The target is a putative phage protein from Pectinatus, possibly a single domain of it.

Target sequence: MIVEITETKTYLRVDGDYDDALIKGLMLAGQEICLGILRVEESEADAKNEQLRTAIFYAVSYLYEHREEADHAALVRTLKALLSSIRKEAF

Starting binder, a 69-residue minibinder: SYKKELKKLLEELEELIKSVNDEDADELRGLFKAAEEILKNPKSDENEEAAKIIISLIQYYIREIKKSQ

The site is largely helical. Target Leu22, Leu26, Leu28, Ala29, Ile33, Leu63, His72, Ala73 and Val76 form a mostly nonpolar surface, accompanied by charged residues such as Glu32, Arg39 and Arg67. The binder meets it with its second and third helices.

All structures and outcomes here are computed, not measured. Each trial mutates the current lead, the best design so far, and is compared with it.

## Trial 1: Glu46→Gln

Binder Glu46, in helix 3, only grazes target Ala21. In the Glu46→Gln variant, predicted recognition of the target is poorer than in the starting design, which remains the current lead. The glutamine packs against target Ala21, so closer contact does not explain the decline; losing the negative charge may matter.

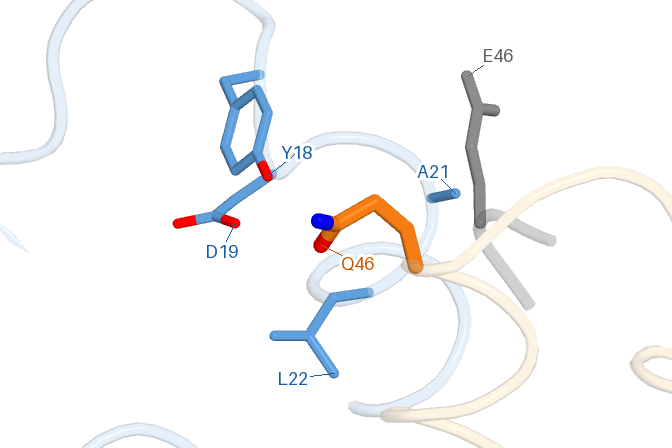
Glu46→Gln near target Tyr18, Asp19, Ala21 and Leu22, with the old side chain gray, the new one orange and target residues blue. In every panel, a dashed line is a polar contact in that particular model; the description keeps to bonds found in a majority of the models.

## Trial 2: Asp22→Gln + Glu37→Tyr

In binder helix 2, Asp22 brushes target Arg39 and Glu37 rests on target Leu28. The predicted effect of Asp22→Gln + Glu37→Tyr is a probable impairment, and both are dropped. Gln22 has no lasting target contact, while Tyr37 covers target Gly25 and Leu28. Both mutations remove a negative charge, and their effects cannot be separated.

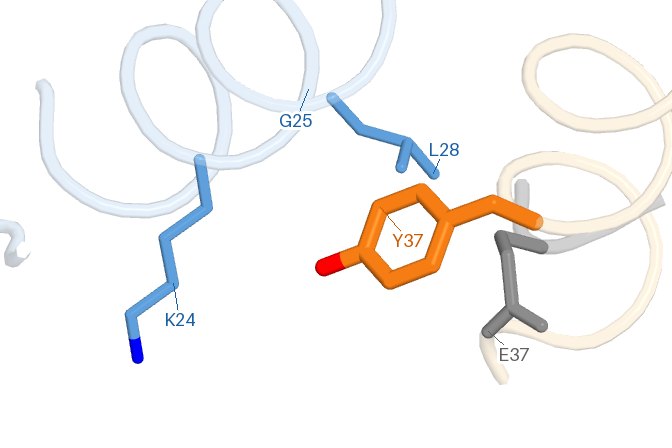
Glu37→Tyr beside target Lys24, Gly25 and Leu28.

## Trial 3: Ala34→Tyr

Binder Ala34, in helix 2, sets its methyl group against target Leu28. Ala34→Tyr is predicted to weaken binding greatly and is discarded. The variant cannot be placed reliably on the target, so its contacts are unknown. The ring is plausibly too large for the space between the helices.

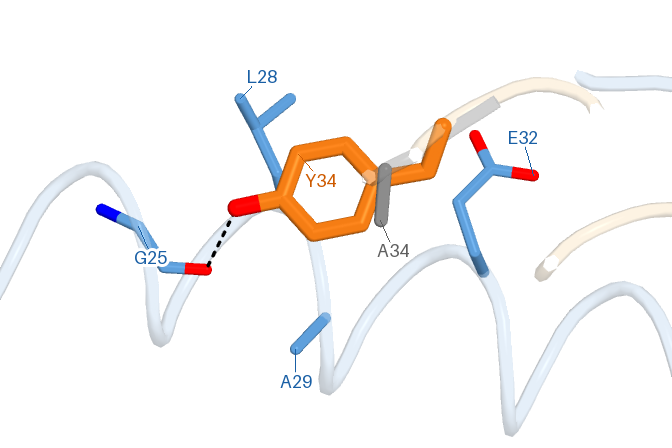
Ala34→Tyr with target Gly25, Leu28, Ala29 and Glu32.

## Trial 4: Tyr60→Met

Binder Tyr60, in helix 3, lies against target His72 and Ala73. With Tyr60→Met, modelled recognition is poorer than in the current lead, so tyrosine stays. Methionine keeps the same partners; elsewhere, binder Leu31 gains contact with target Ile33 and binder Glu27 leaves target Gly36. A flexible chain probably covers this patch less well than a broad ring.

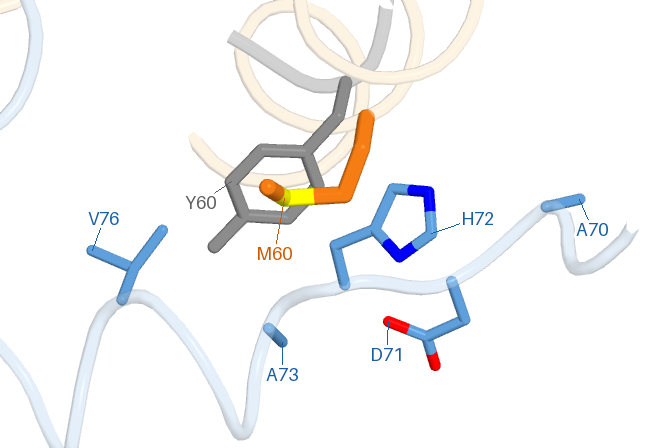
Tyr60→Met near target His72, Ala73 and Val76.

## Trial 5: Gly30→Asn

Binder Gly30, in helix 2, scarcely reaches target Glu32. Gly30→Asn is computed to be a probable impairment and is not kept. Asparagine does pack against target Glu32, but a short, neutral amide may hinder solvation of the carboxylate without compensating its charge.

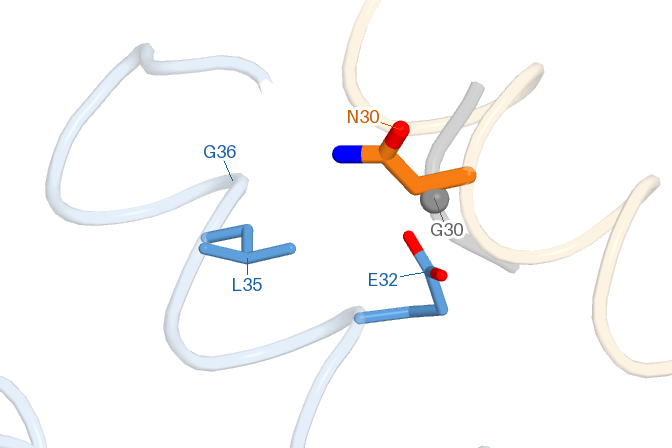
Gly30→Asn facing target Glu32, Leu35 and Gly36.

## Trial 6: Ala34→Val

Binder Ala34, resting on target Leu28, now becomes valine. Ala34→Val improves predicted binding and enters the current lead. Val34 contacts target Ala29 and Glu32 as well as Leu28, and binder Lys33 gains a salt bridge to target Glu32. The likely explanation is a small hollow that alanine underfills and tyrosine overfills.

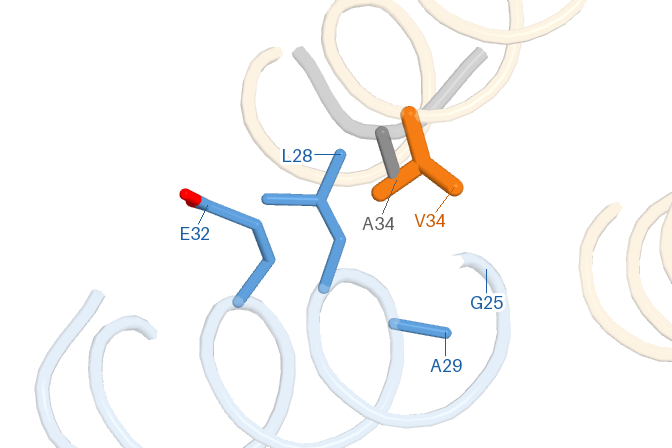
Ala34→Val with target Gly25, Leu28, Ala29 and Glu32.

## Trial 7: Glu23→Trp

Binder Glu23, in helix 2, packs against target Arg39 and forms a salt bridge with it. In the Glu23→Trp variant, predicted recognition is poorer, so glutamate stays. Tryptophan touches target Arg39 and Arg87, but the wider contact apparently does not repay the lost charge pair.

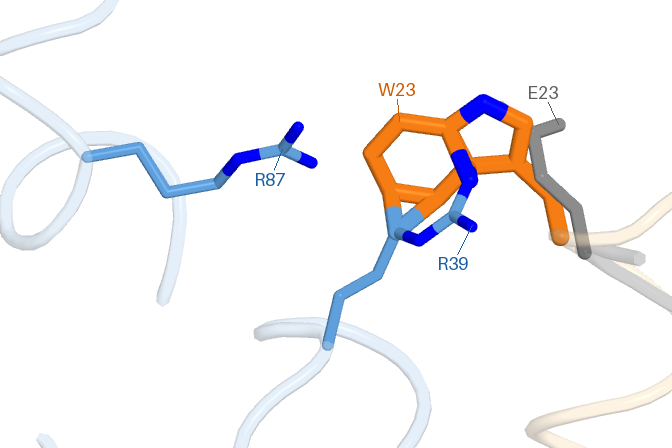
Glu23→Trp beside target Arg39 and Arg87.

## Trial 8: Leu57→Phe

Binder Leu57, in helix 3, sits against target Ile33 and His72. The prediction for Leu57→Phe is a large impairment, and the mutation is rejected. Phenylalanine keeps those partners and adds target Val76, while binder Glu27 gains a salt bridge to target Lys80. These gains do not explain the result; the rigid ring may disturb how the helices seat.

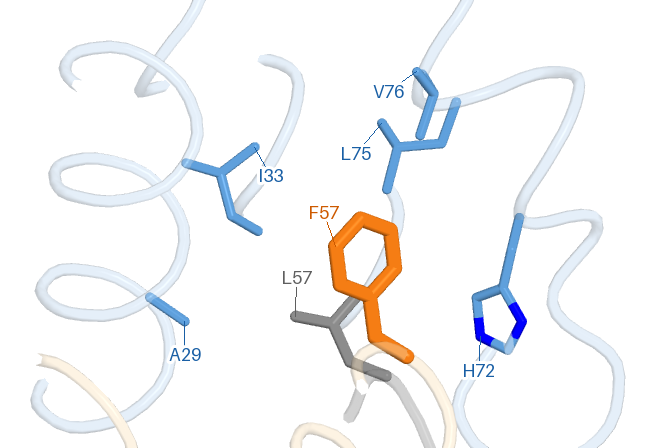
Leu57→Phe among target Ala29, Ile33, His72, Leu75 and Val76.

## Trial 9: Asp22→Ser

Binder Asp22 makes only glancing contact with target Arg39. Asp22→Ser has essentially no effect on predicted binding, and the current lead is unchanged. Serine forms no persistent target contact, suggesting that the position contributes little. This hints that Tyr37 caused the decline in trial 2, although serine is not a test of glutamine.

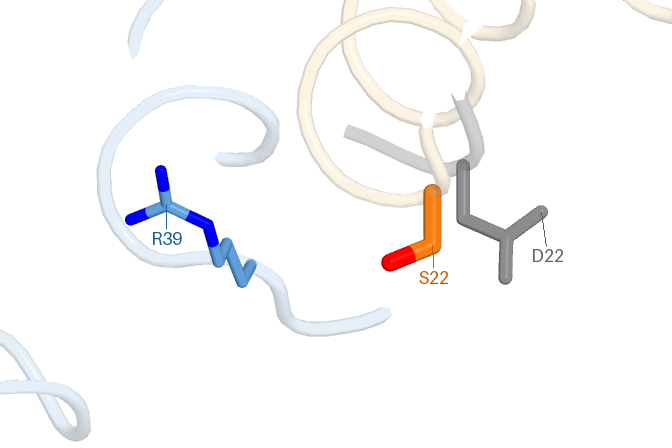
Asp22→Ser near target Arg39.

## Trial 10: Leu57→Ile

Binder Leu57, against target Ile33 and His72, is exchanged for its isomer. In the Leu57→Ile variant, predicted recognition is improved, and the mutation is carried forward. Isoleucine retains those contacts and adds target Leu63, while binder Ser56 gains a hydrogen bond to target His72. Since volume is unchanged, branching nearer the backbone probably gives a better fit.

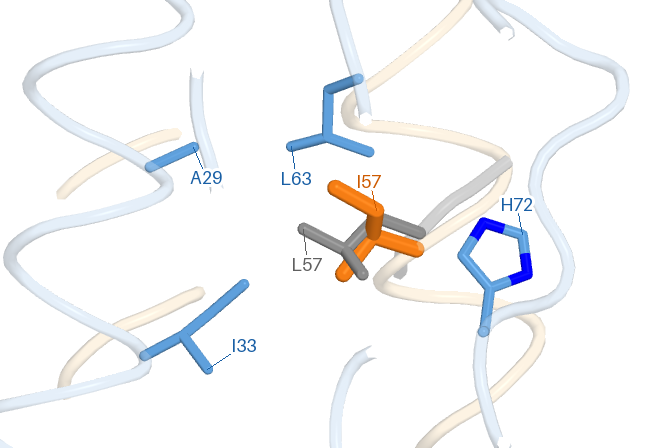
Leu57→Ile among target Ala29, Ile33, Leu63 and His72.

## Trial 11: Asn41→Gln

Binder Asn41 lies in the loop between helices 2 and 3, without stable target contact. Asn41→Gln is modelled as a large impairment and is discarded. Glutamine also stays clear of the target, so contacts offer no explanation. Asparagine often supports turns at helix ends, and may help position the binding helices here.

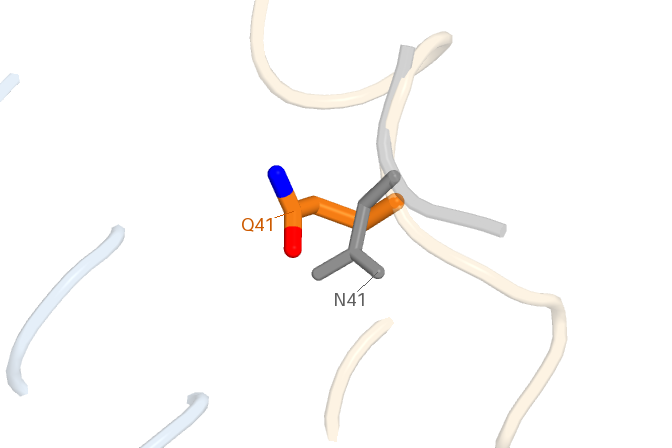
Asn41→Gln, with no target residue near enough to draw.

## Trial 12: Asp26→Phe + Tyr60→Trp

Binder Asp26, in helix 2, forms a salt bridge with target Arg39, and binder Tyr60 contacts target His72 and Ala73. Asp26→Phe + Tyr60→Trp improves predicted binding, and both join the current lead. Phe26 trades the salt bridge for packing across target Gly36, Arg39, Val40 and Glu41. Trp60 keeps tyrosine's partners and reaches target Val76. Broader aromatic coverage is a likely cause, but neither mutation can be credited alone.

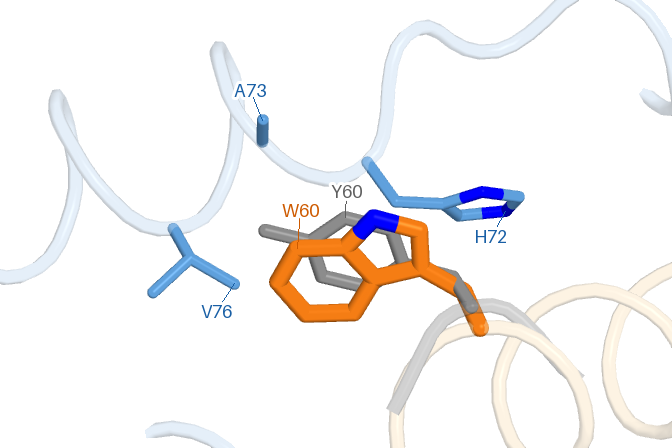
Tyr60→Trp near target His72, Ala73 and Val76.

## Trial 13: Glu46→Gln

Binder Glu46 still only skims target Ala21. With Glu46→Gln in this newer background, predicted recognition is poorer, and glutamate stays. Glutamine again settles against target Ala21. The repeat supports a role for the charge, perhaps in stabilizing the start of helix 3, where acidic residues are generally favorable.

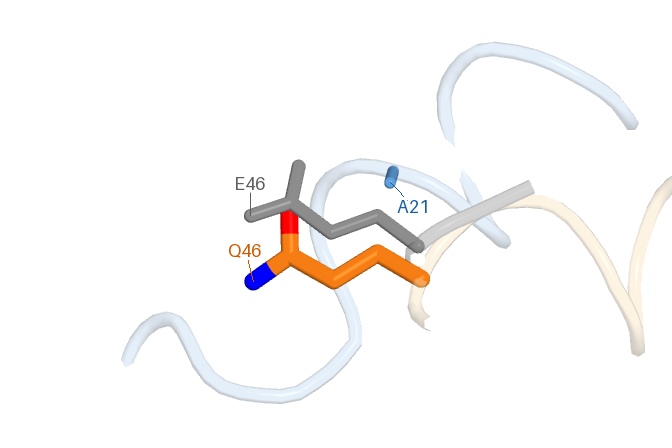
Glu46→Gln beside target Ala21.

## Trial 14: Ile57→Phe

Binder Ile57 touches target Ile33, Leu63 and His72. The computed effect of Ile57→Phe is a probable impairment, so isoleucine stays. The ring gains target Val76 but loses Leu63. Together with trial 8, this suggests that the pocket prefers a compact aliphatic group.

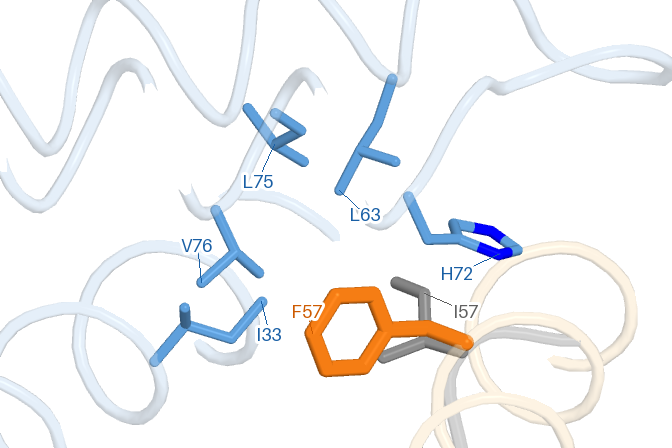
Ile57→Phe among target Ile33, Leu63, His72, Leu75 and Val76.

## Trial 15: Lys33→Trp + Ile53→Gln

Binder Lys33, in helix 2, forms salt bridges with target Glu32 and Glu41; binder Ile53, in helix 3, nestles against target Leu26, Leu63 and Arg67. Lys33→Trp + Ile53→Gln sharply weakens predicted binding, and neither is kept.

Trp33 lies on target Leu28 and Glu32 without the salt bridges, and binder Glu37 loses target Leu28. Gln53 hydrogen-bonds to the backbone of target Arg67 but gives up target Leu63. Lost charge pairing, a polar group in a nonpolar patch, or both could be responsible.

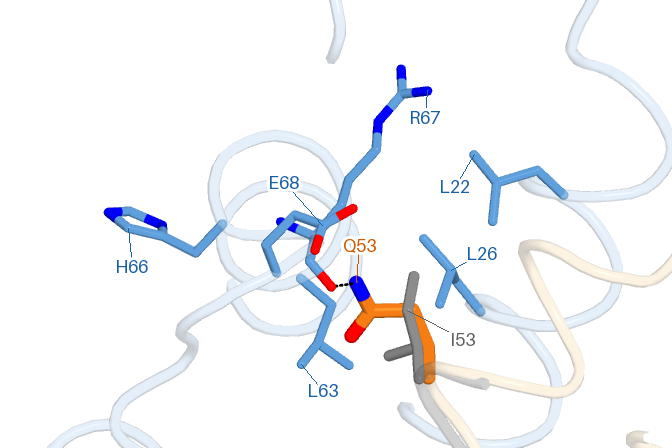
Ile53→Gln among target Leu22, Leu26, Leu63 and Arg67.

## Trial 16: Ala50→Arg

Binder Ala50, in helix 3, abuts target Leu22. In the Ala50→Arg variant, predicted recognition is far poorer, so alanine stays. Arginine still contacts target Leu22, but binder Ile57 loses target Ile33. A loss two helical turns away suggests that the long, charged side chain shifts helix 3.

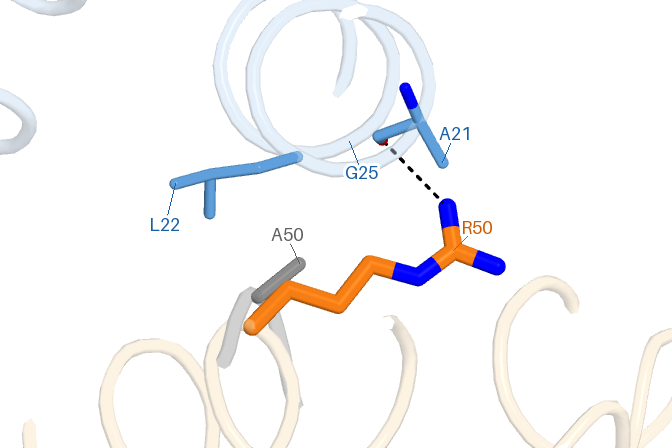
Ala50→Arg facing target Ala21, Leu22 and Gly25.

## Trial 17: Gly30→Arg

Binder Gly30 remains in marginal contact with target Glu32. Gly30→Arg is predicted to be a probable improvement and is adopted. Arginine packs along target Glu32 and Gly36 and forms a salt bridge with that glutamate. Its reach and positive charge likely supply what asparagine lacks in trial 5.

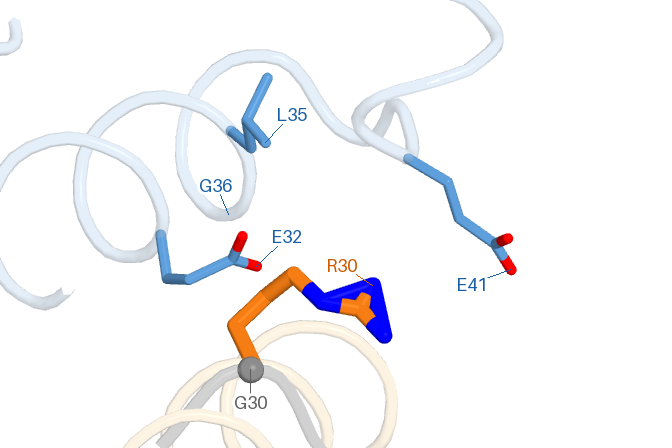
Gly30→Arg facing target Glu32, Leu35, Gly36 and Glu41.

## Trial 18: Ser44→Ile

Binder Ser44, at the start of helix 3, has no consistent target contact. Ser44→Ile weakens predicted binding and is not kept. Isoleucine reaches target Ala21, Lys24 and Gly25. Binder Lys52 gains a salt bridge to target Glu68, and binder Glu49 escapes the like charge of target Asp19, but binder Ile54 loses target Ala29. The binder may be shifting, gaining at the edge at the expense of central packing.

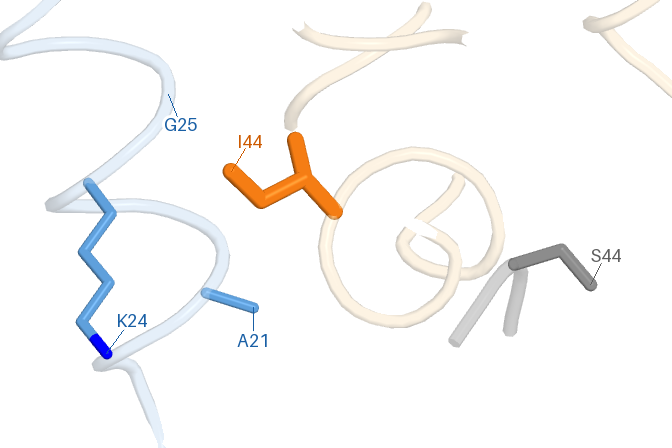
Ser44→Ile near target Ala21, Lys24 and Gly25, with the old binder laid onto the new pose.

## The resulting design

The best design comes from trial 17 and carries Asp26→Phe + Gly30→Arg + Ala34→Val + Leu57→Ile + Tyr60→Trp. It is predicted to bind far better than the starting design, with a confidently modelled interface.

Final sequence: SYKKELKKLLEELEELIKSVNDEDAFELRRLFKVAEEILKNPKSDENEEAAKIIISIIQWYIREIKKSQ

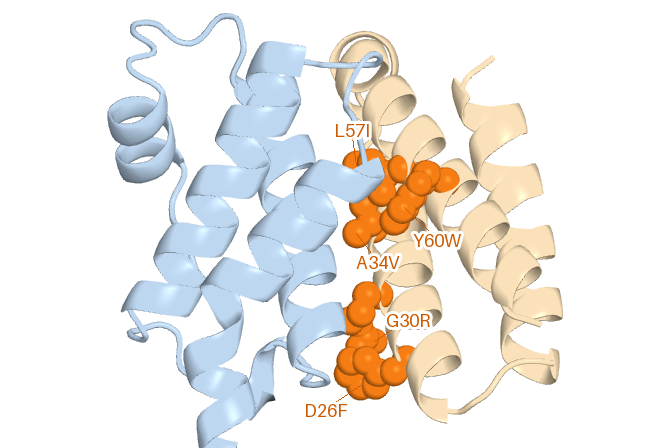
The final complex, with the target pale blue, the binder pale orange and side chains that differ from the start as orange spheres.

## What this target wants

The predictions favor a closely fitted nonpolar center. On binder helix 3, Ala50 meets target Leu22, Ile53 meets target Leu26 and Leu63, Ile54 meets target Ala29, and Ile57 meets target Ile33, Leu63 and His72. On helix 2, a small branched residue at position 34 suits target Leu28 and Ala29.

Around this center, they favor complementary charges: binder Arg30 and Lys33 toward target Glu32, and binder Glu23 toward target Arg39. They also favor aromatic rings at binder position 26, over target Gly36 and the adjoining loop, and position 60, over target His72, Ala73 and Val76, although Phe26 and Trp60 are tested only together.

The predictions disfavor bulky replacements at binder positions 34, 50 and 57, methionine at 60, asparagine at 30, and the tested changes to Asn41, Ser44 and Glu46, even though these residues hardly meet the target. Added contact alone is a poor guide: it appears to help when shape and charge suit the site and the central packing is preserved.